Scientist: The target is a DUF5130 domain-containing protein from Catenulispora: MPAGDAFSARQEQDIAKAIATAEQQSGLKFSVYVGSVEGDLHAQAVRLHRQLADADLAVLVVVDPRRNQLQIVTGVEAKRRVDDRAAGLAAAAMASTFAVGDLAGGIVNGLGSLMEHAQKAPVLHGDQP

The starting minibinder is: METKLYLLKIENSDGNRWPPNLEISKENAEKFLKEAFKIAKEIIGDASVELSNDDETISLKEQ

Backbone model:
């Protein structure tokens, strides 16, 4: 069962760098799974997310290019930084880029969107002592 | 507030779609769709976007 696997070495490097940058800038954990998924993608993405180390701080992106399906799952603590709207906008960026046939670029764009929203909309209480 | 599960569809002129499920409050759905439309238009130009669930469908199209 091939993953959506046809990434060049350069595309894999671009995705890895985008993940590292997003983690460094946001303090969240990011995981990206690209491959064929049997059954309901949303349910399977939730299952995969629960298996991650530090799942509460983790954002999982699941992309199934065989079915043209995509899902983002955010952990409960990650949602304090990347709320449901921010995750949705990242999904929109990914879906738009995927629609023009650029899978690696879409993943990178989506990670950038997740990072940007995490930086712009932190949970602010001012400076708590 | 109360979130609802929406299906987001983004379609270009070739009909390609990559629909995620999203949890968005009804209060925020229209604003979200406007922002999603802006993103889609920037990336693919000729875009339409739609949020739908069992109760409602809202959509935007520039052309």
């Amino acid at each position: 069962m091939p993953a959506g696997d046809a990434f060049s070495a350069r595309q894999e490097q671009d995705i890895a760098k985008a993940i590292a940058t997003a983690e460094q800038q946001s303090g969240l954990k990011f995981s990206v799974y690209v491959g064929s998924v049997e059954g309901d993608l949303h349910a399977q993405a939730v299952r995969l997310h629960r298996q991650l180390a530090d799942a509460d701080l983790a954002v999982l992106v699941v992309v199934d290019p065989r079915r043209n399906q995509l899902q983002i799952v955010t952990g409960v603590e990650a949602k304090r930084r990347v709320d449901d709207r921010a995750a949705g906008l990242a999904a929109a960026a990914m879906a738009s880029t995927f629609a023009v046939g650029d899978l690696a670029g879409g993943i990178v764009n989506g990670l950038g969107s997740l990072m940007e929203h995490a930086q712009k909309a932190p949970v602010l209480h001012g400076d708590q002592p | 507030m109360e979130t609802k599960l929406y299906l987001l569809k983004i379609e270009n002129s070739d009909g390609n779609r990559w629909p995620p499920n999203l949890e968005i409050s009804k209060e925020n759905a229209e604003k979200f769709l406007k922002e999603a439309f802006k993103i889609a238009k920037e990336i693919i130009g000729d875009a339409s976007v739609e949020l739908s669930n069992d109760d409602e469908t809202i959509s935007l199209k520039e052309q």

Colleague: All the structures and effects on binding discussed here are computed predictions, not laboratory measurements.

Scientist: Is changing the binder's A to L at position 36 harmful or helpful to the complex?

Colleague: Harmful, by the prediction, so the parent sequence stays. A36, in the binder's first helix, only grazes target L89 and A92. Leucine presses against target G88 and L89, and contacts shift along the binder's second strand too. Perhaps the larger side chain disturbs how the two helices fit together.

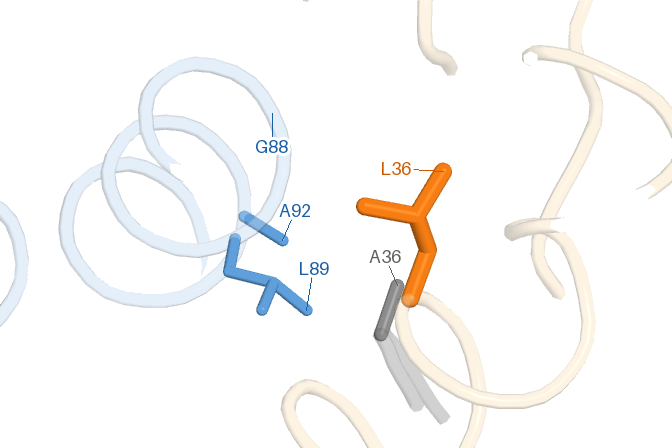
A to L at position 36, with the old side chain in gray, the new one in orange, and target G88, L89 and A92 in blue. Throughout, dashed lines are the polar contacts of just the one model drawn; a bond that most other predictions lack is treated as absent in the text.

Scientist: Where does N to L at position 53 stand relative to the parent sequence?

Colleague: Behind it in predicted binding, so N53 stays. This position is in the binder's third strand, and neither residue keeps any lasting contact with the target. The contacts don't explain the decline.

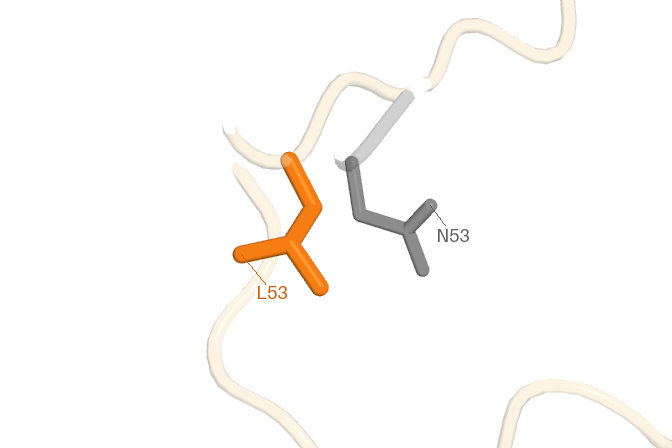
N to L at position 53, with no target residue near enough to draw.

Scientist: Should I to K at position 44 be carried forward?

Colleague: No, it seems to undermine binding in the model. I44, in the first helix, rests against target S96 and V100, while lysine finds no stable partner. Binder I39 also loses target L89, and binder I43 loses target A93. A charged side chain may unsettle this largely nonpolar stretch of the interface.

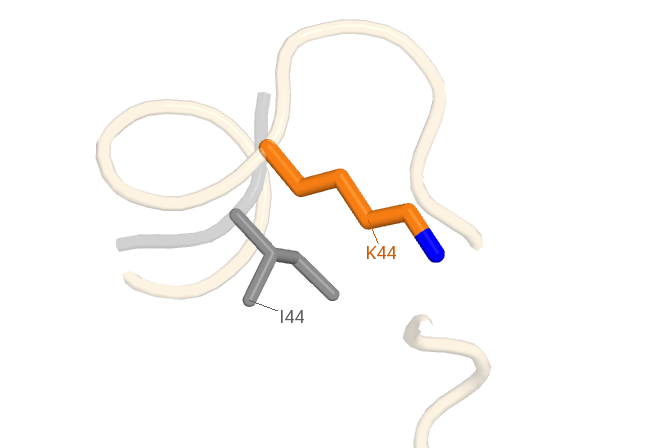
I to K at position 44, with the old binder overlaid on the new pose and no target residue near enough to draw.

Scientist: I'm tempted to drop P to V at position 20. Would that mean missing a better binder?

Colleague: Yes, keep it; it is predicted to bind better and becomes the parent sequence. In the binder's second strand, proline touches target L70 and A91, while valine keeps only L70, so added contact isn't the explanation. Valine, branched close to the backbone, generally suits a strand better than proline does, which may be the benefit.

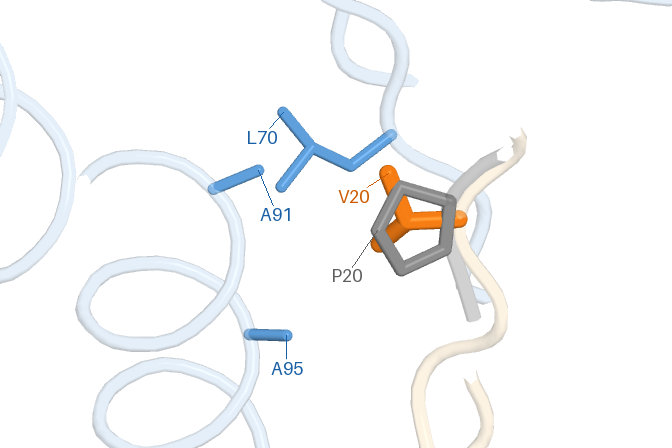
P to V at position 20, with target L70, A91 and A95.

Scientist: Does E to P at position 23 strengthen binding?

Colleague: No, predicted binding stays about the same, and E23 remains. This second-strand glutamate forms a salt bridge with target K79 but also lies near the negative charge of target D84. Proline gives up both interactions and rests against D84. Losing an attraction and a repulsion together may even out.

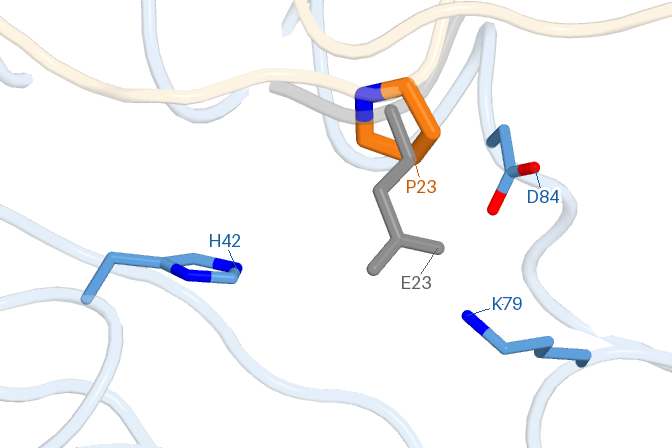
E to P at position 23, with target H42, K79 and D84.

Scientist: Is P to E at position 19 harmful or helpful?

Colleague: Helpful, the model says, and E19 joins V20 in the parent sequence. Proline, in the second strand, only brushes target N68, Q69 and L70. Glutamate makes backbone-to-backbone hydrogen bonds with N68 and L70, and also hydrogen bonds to Q69. Proline has no backbone NH to donate, so replacing it probably lets the binder's strand pair with the target's.

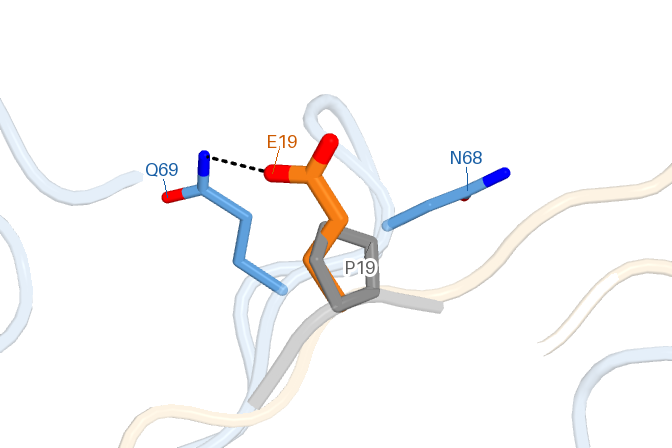
P to E at position 19, with target N68 and Q69.

Scientist: Where does N to H at position 21 stand against that parent sequence?

Colleague: Level with it in predicted binding, so N21 stays. Both residues pair their backbone with that of target L70 and lie against target Q71. Histidine trades contact with target H42 for its neighbor L41. The preserved strand pairing may matter more than where the side chain settles.

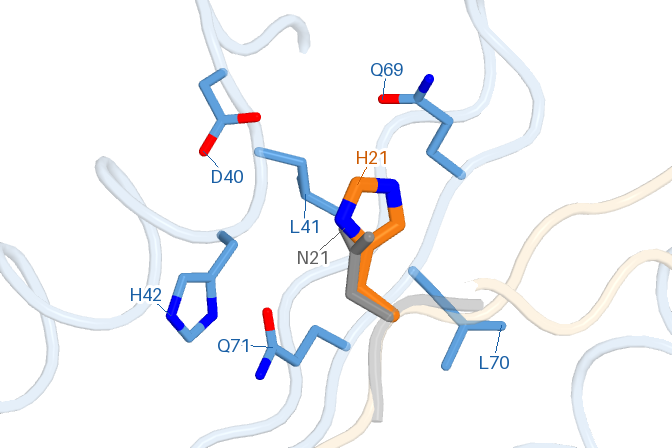
N to H at position 21, with target L41, H42, L70 and Q71 among the residues shown.

Scientist: Should E to K at position 19 go into the parent sequence?

Colleague: It's optional; modelled binding seems unaffected, and E19 is retained. Lysine keeps the backbone bonds to target N68 and L70, and leans on target Q69 instead of hydrogen bonding to it. Since reversing the charge makes so little difference, the earlier gain here probably comes from the backbone.

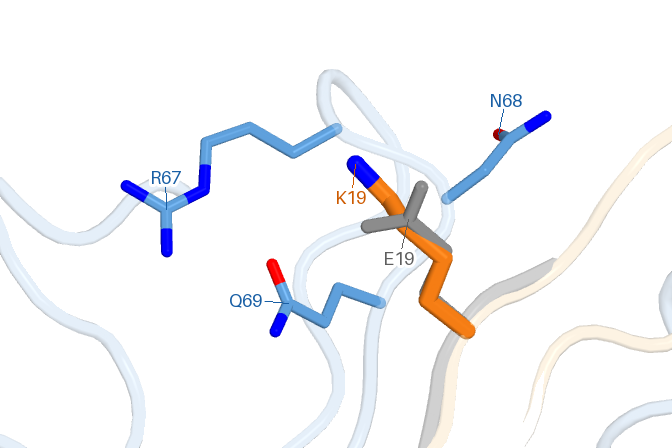
E to K at position 19, with target R67, N68 and Q69.

Scientist: If I drop V to I at position 20, am I missing a better binder?

Colleague: No, it is expected to bind about the same, so this round leaves V20 in place. Valine touches target L70, and the longer isoleucine also reaches target A91 and A95, while binder L8 loses target A92. Extra nonpolar bulk here appears to bring no net benefit.

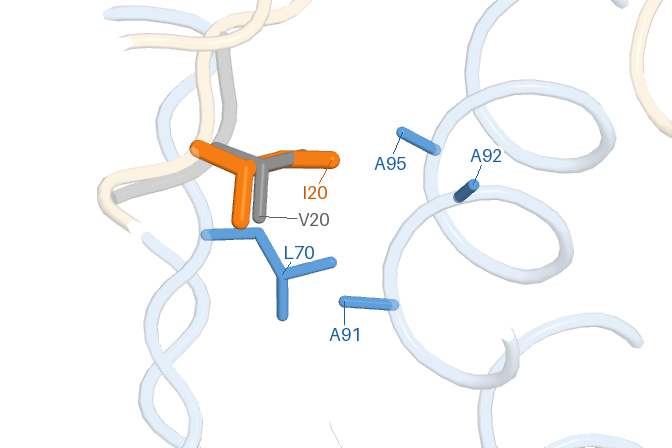
V to I at position 20, with target L70, A91, A92 and A95.

Scientist: Does I to A at position 10 tend to improve or spoil binding?

Colleague: It seems to do neither in the prediction, and I10 stays. From the binder's first strand, isoleucine meets A92 on the target's helix, whereas alanine meets A95, a turn farther along. A large side chain doesn't seem essential here.

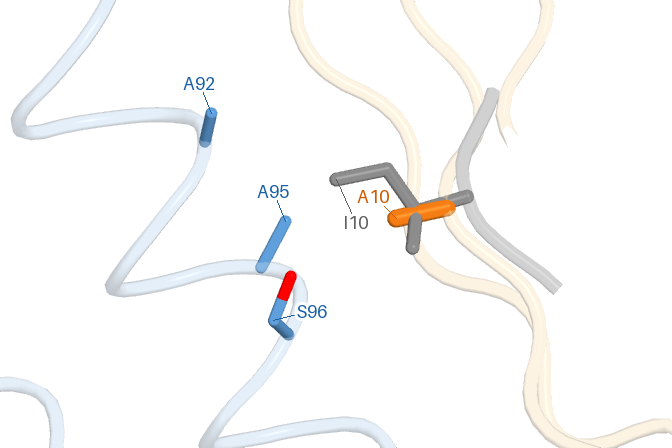
I to A at position 10, with target A92, A95 and S96.

Scientist: Does V to T at position 20 strengthen binding to the target?

Colleague: Yes, it strengthens predicted binding, and T20 enters the parent sequence alongside E19. Threonine keeps valine's contact with target L70, adds a hydrogen bond to that residue's backbone, and reaches target A91. Elsewhere, binder I10 gains target A95, binder W18 gains target D64, and binder N21 shifts its backbone bond from target L70 to Q71.

Threonine has nearly valine's shape, with a hydroxyl replacing a methyl group. It plausibly keeps the preference for a strand while offering the target's backbone a polar partner. Isoleucine also reaches A91 without a predicted gain, which points toward the hydrogen bond as the useful difference.

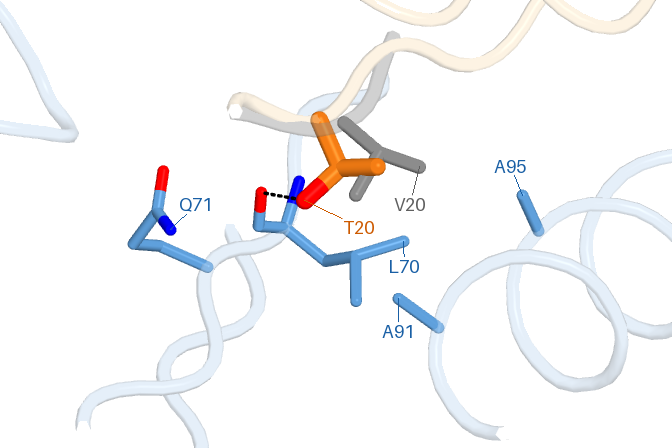
V to T at position 20, with target L70, Q71, A91 and A95.

Scientist: On this parent sequence, is E to P at position 23 harmful or helpful?

Colleague: Neither; it is computed to be roughly neutral again, and E23 stays. Proline replaces the like-charge encounter with target D84 by simple contact, while binder T20 loses target A91. This time glutamate has no salt bridge to give up, so cancelling charge effects can't be the whole story. The repulsion may just cost little.

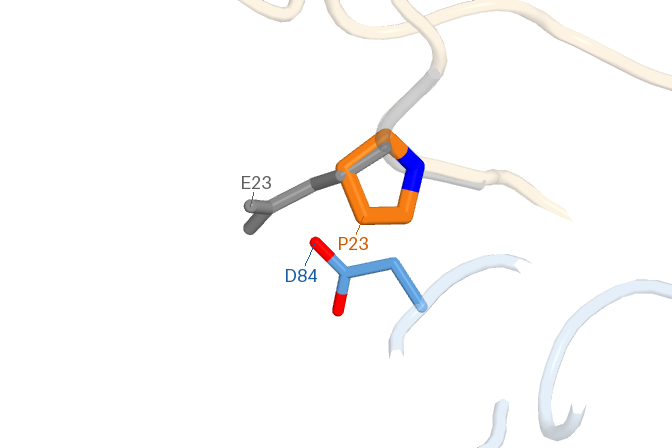
E to P at position 23, with target D84.

Scientist: Where does D to G at position 55 stand relative to the parent sequence?

Colleague: Level with it in the model, so the change isn't adopted. This position is in a binder loop, where neither residue engages the target consistently. Binder E23 picks up contact with target D84, to no evident effect.

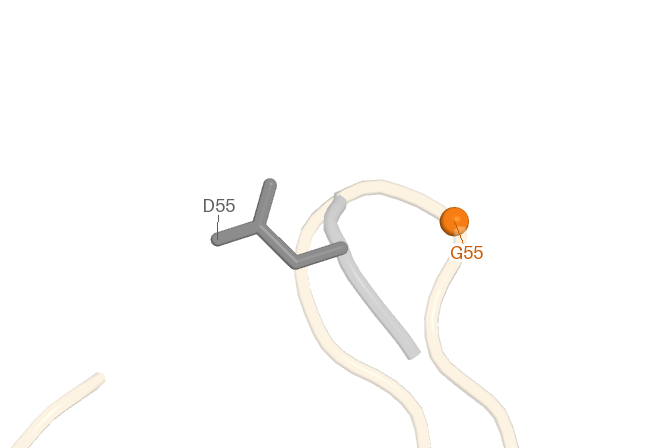
D to G at position 55, with the old binder overlaid on the new pose and no target residue near enough to draw.

Scientist: Should I to A at position 44 be carried forward?

Colleague: It's optional; predicted binding seems unaffected, and I44 is kept. Alanine scarcely reaches target S96 and V100, which isoleucine sits against, so those contacts look dispensable. That suggests lysine's trouble here comes from its charge or length, more than from the loss of isoleucine.

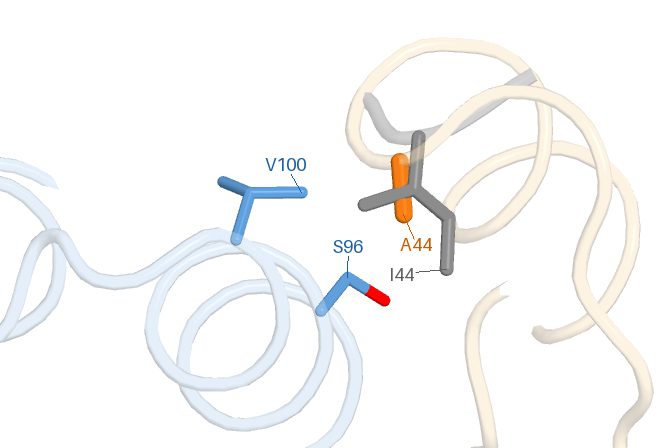
I to A at position 44, with target S96 and V100.

Scientist: I'm tempted to drop N to K at position 21. Would I miss a better binder?

Colleague: No, its computed binding is about the same, so N21 stays. Lysine preserves the contact with target H42 and the backbone bond to target Q71, and adds a salt bridge with target D40. The cost of restraining a flexible lysine and drawing charges out of water may offset that attraction.

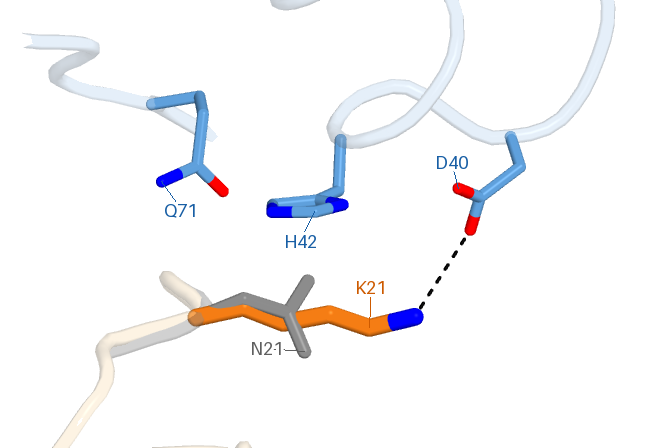
N to K at position 21, with target D40, H42 and Q71.

Scientist: Does I to V at position 39 tend to improve or spoil binding?

Colleague: Neither, as far as the model shows, and I39 remains. In the first helix, isoleucine lies against target L89 and A93, while the shorter valine meets A92 and A93. Either nonpolar side chain seems able to cover this face of the target's helix.

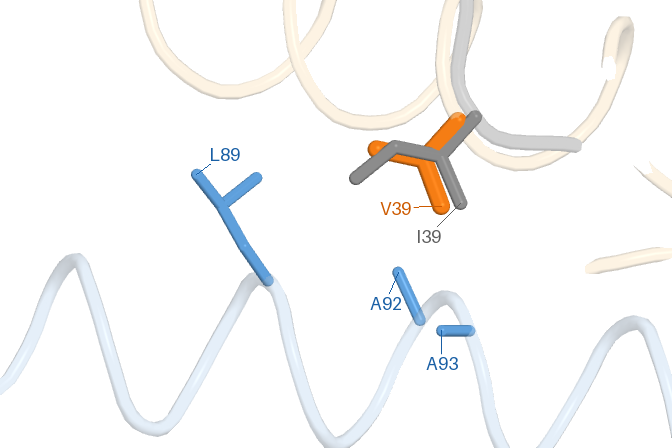
I to V at position 39, with target L89, A92 and A93.

Scientist: Does E to R at position 19 strengthen binding?

Colleague: No, it is predicted to stay about the same, so E19 is kept. Arginine holds the backbone pairing with target N68 and L70, rests on target Q69 without glutamate's hydrogen bond, and bonds to the backbone of target R67. Glutamate, lysine and arginine all fare alike, which again suggests that their shared backbone pairing is what counts.

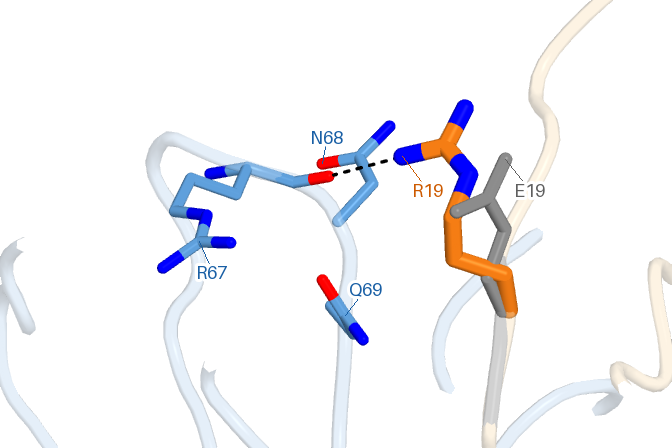
E to R at position 19, with target R67, N68 and Q69.

Scientist: Is N to Q at position 21 harmful or helpful to the complex?

Colleague: Neither; the prediction is roughly neutral, and N21 stays. Glutamine carries the same amide on a longer arm and keeps both the contact with target H42 and the backbone bond to target Q71. This strand position seems to accept a range of polar side chains.

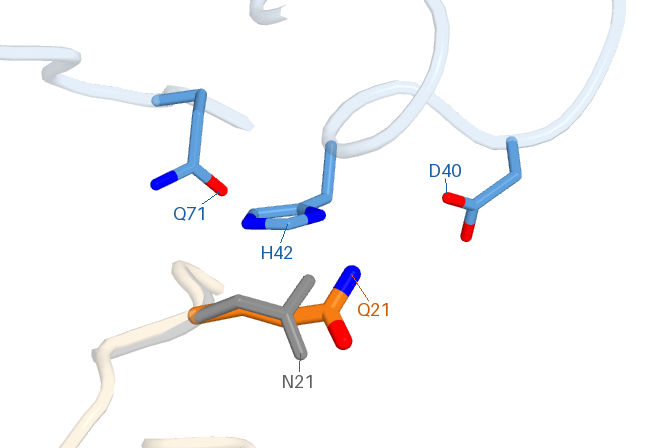
N to Q at position 21, with target D40, H42 and Q71.

Scientist: Which design comes out best across the rounds?

Colleague: The one with P to E at position 19 and P to T at position 20, the latter reached through valine. It is predicted to bind far better than the starting design, and its interface is modelled with confidence. Its sequence is: METKLYLLKIENSDGNRWETNLEISKENAEKFLKEAFKIAKEIIGDASVELSNDDETISLKEQ

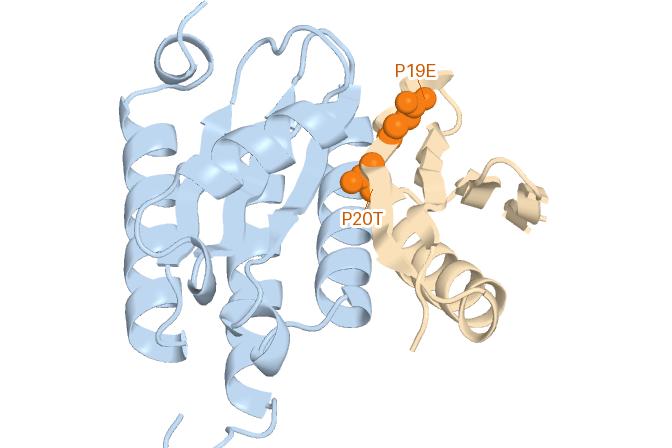
The whole final complex, with the target in pale blue, the binder in pale orange, and the changed side chains E19 and T20 as orange spheres.

Scientist: So what does this target want from a binder?

Colleague: The predictions favor a binder strand that pairs with target N68 through Q71. Binder position 19 needs an available backbone NH, with either charge accepted. Position 20 does best with threonine, which combines a branched shape with a hydrogen-bonding hydroxyl, and position 21 accepts all the polar residues tried.

Beside them, the binder's large aromatic W18 nestles among target residues including V63, P65, F98 and L103. The binder's first helix lays nonpolar F32, I39 and I43 along the target's helix from G88 to T97, and binder E35 forms a salt bridge with target R85. Of these binder residues only I39 is varied, so the others' importance is inferred from contacts alone. Smaller nonpolar residues are tolerated individually at binder positions 10, 39 and 44.

The predictions argue against proline at binder positions 19 and 20, leucine in place of the small A36, lysine at 44 and, for unclear reasons, leucine at 53. They give little reward for an added salt bridge at 21 or more bulk at 20, and favor hydrogen bonding to the backbone of the target's strand.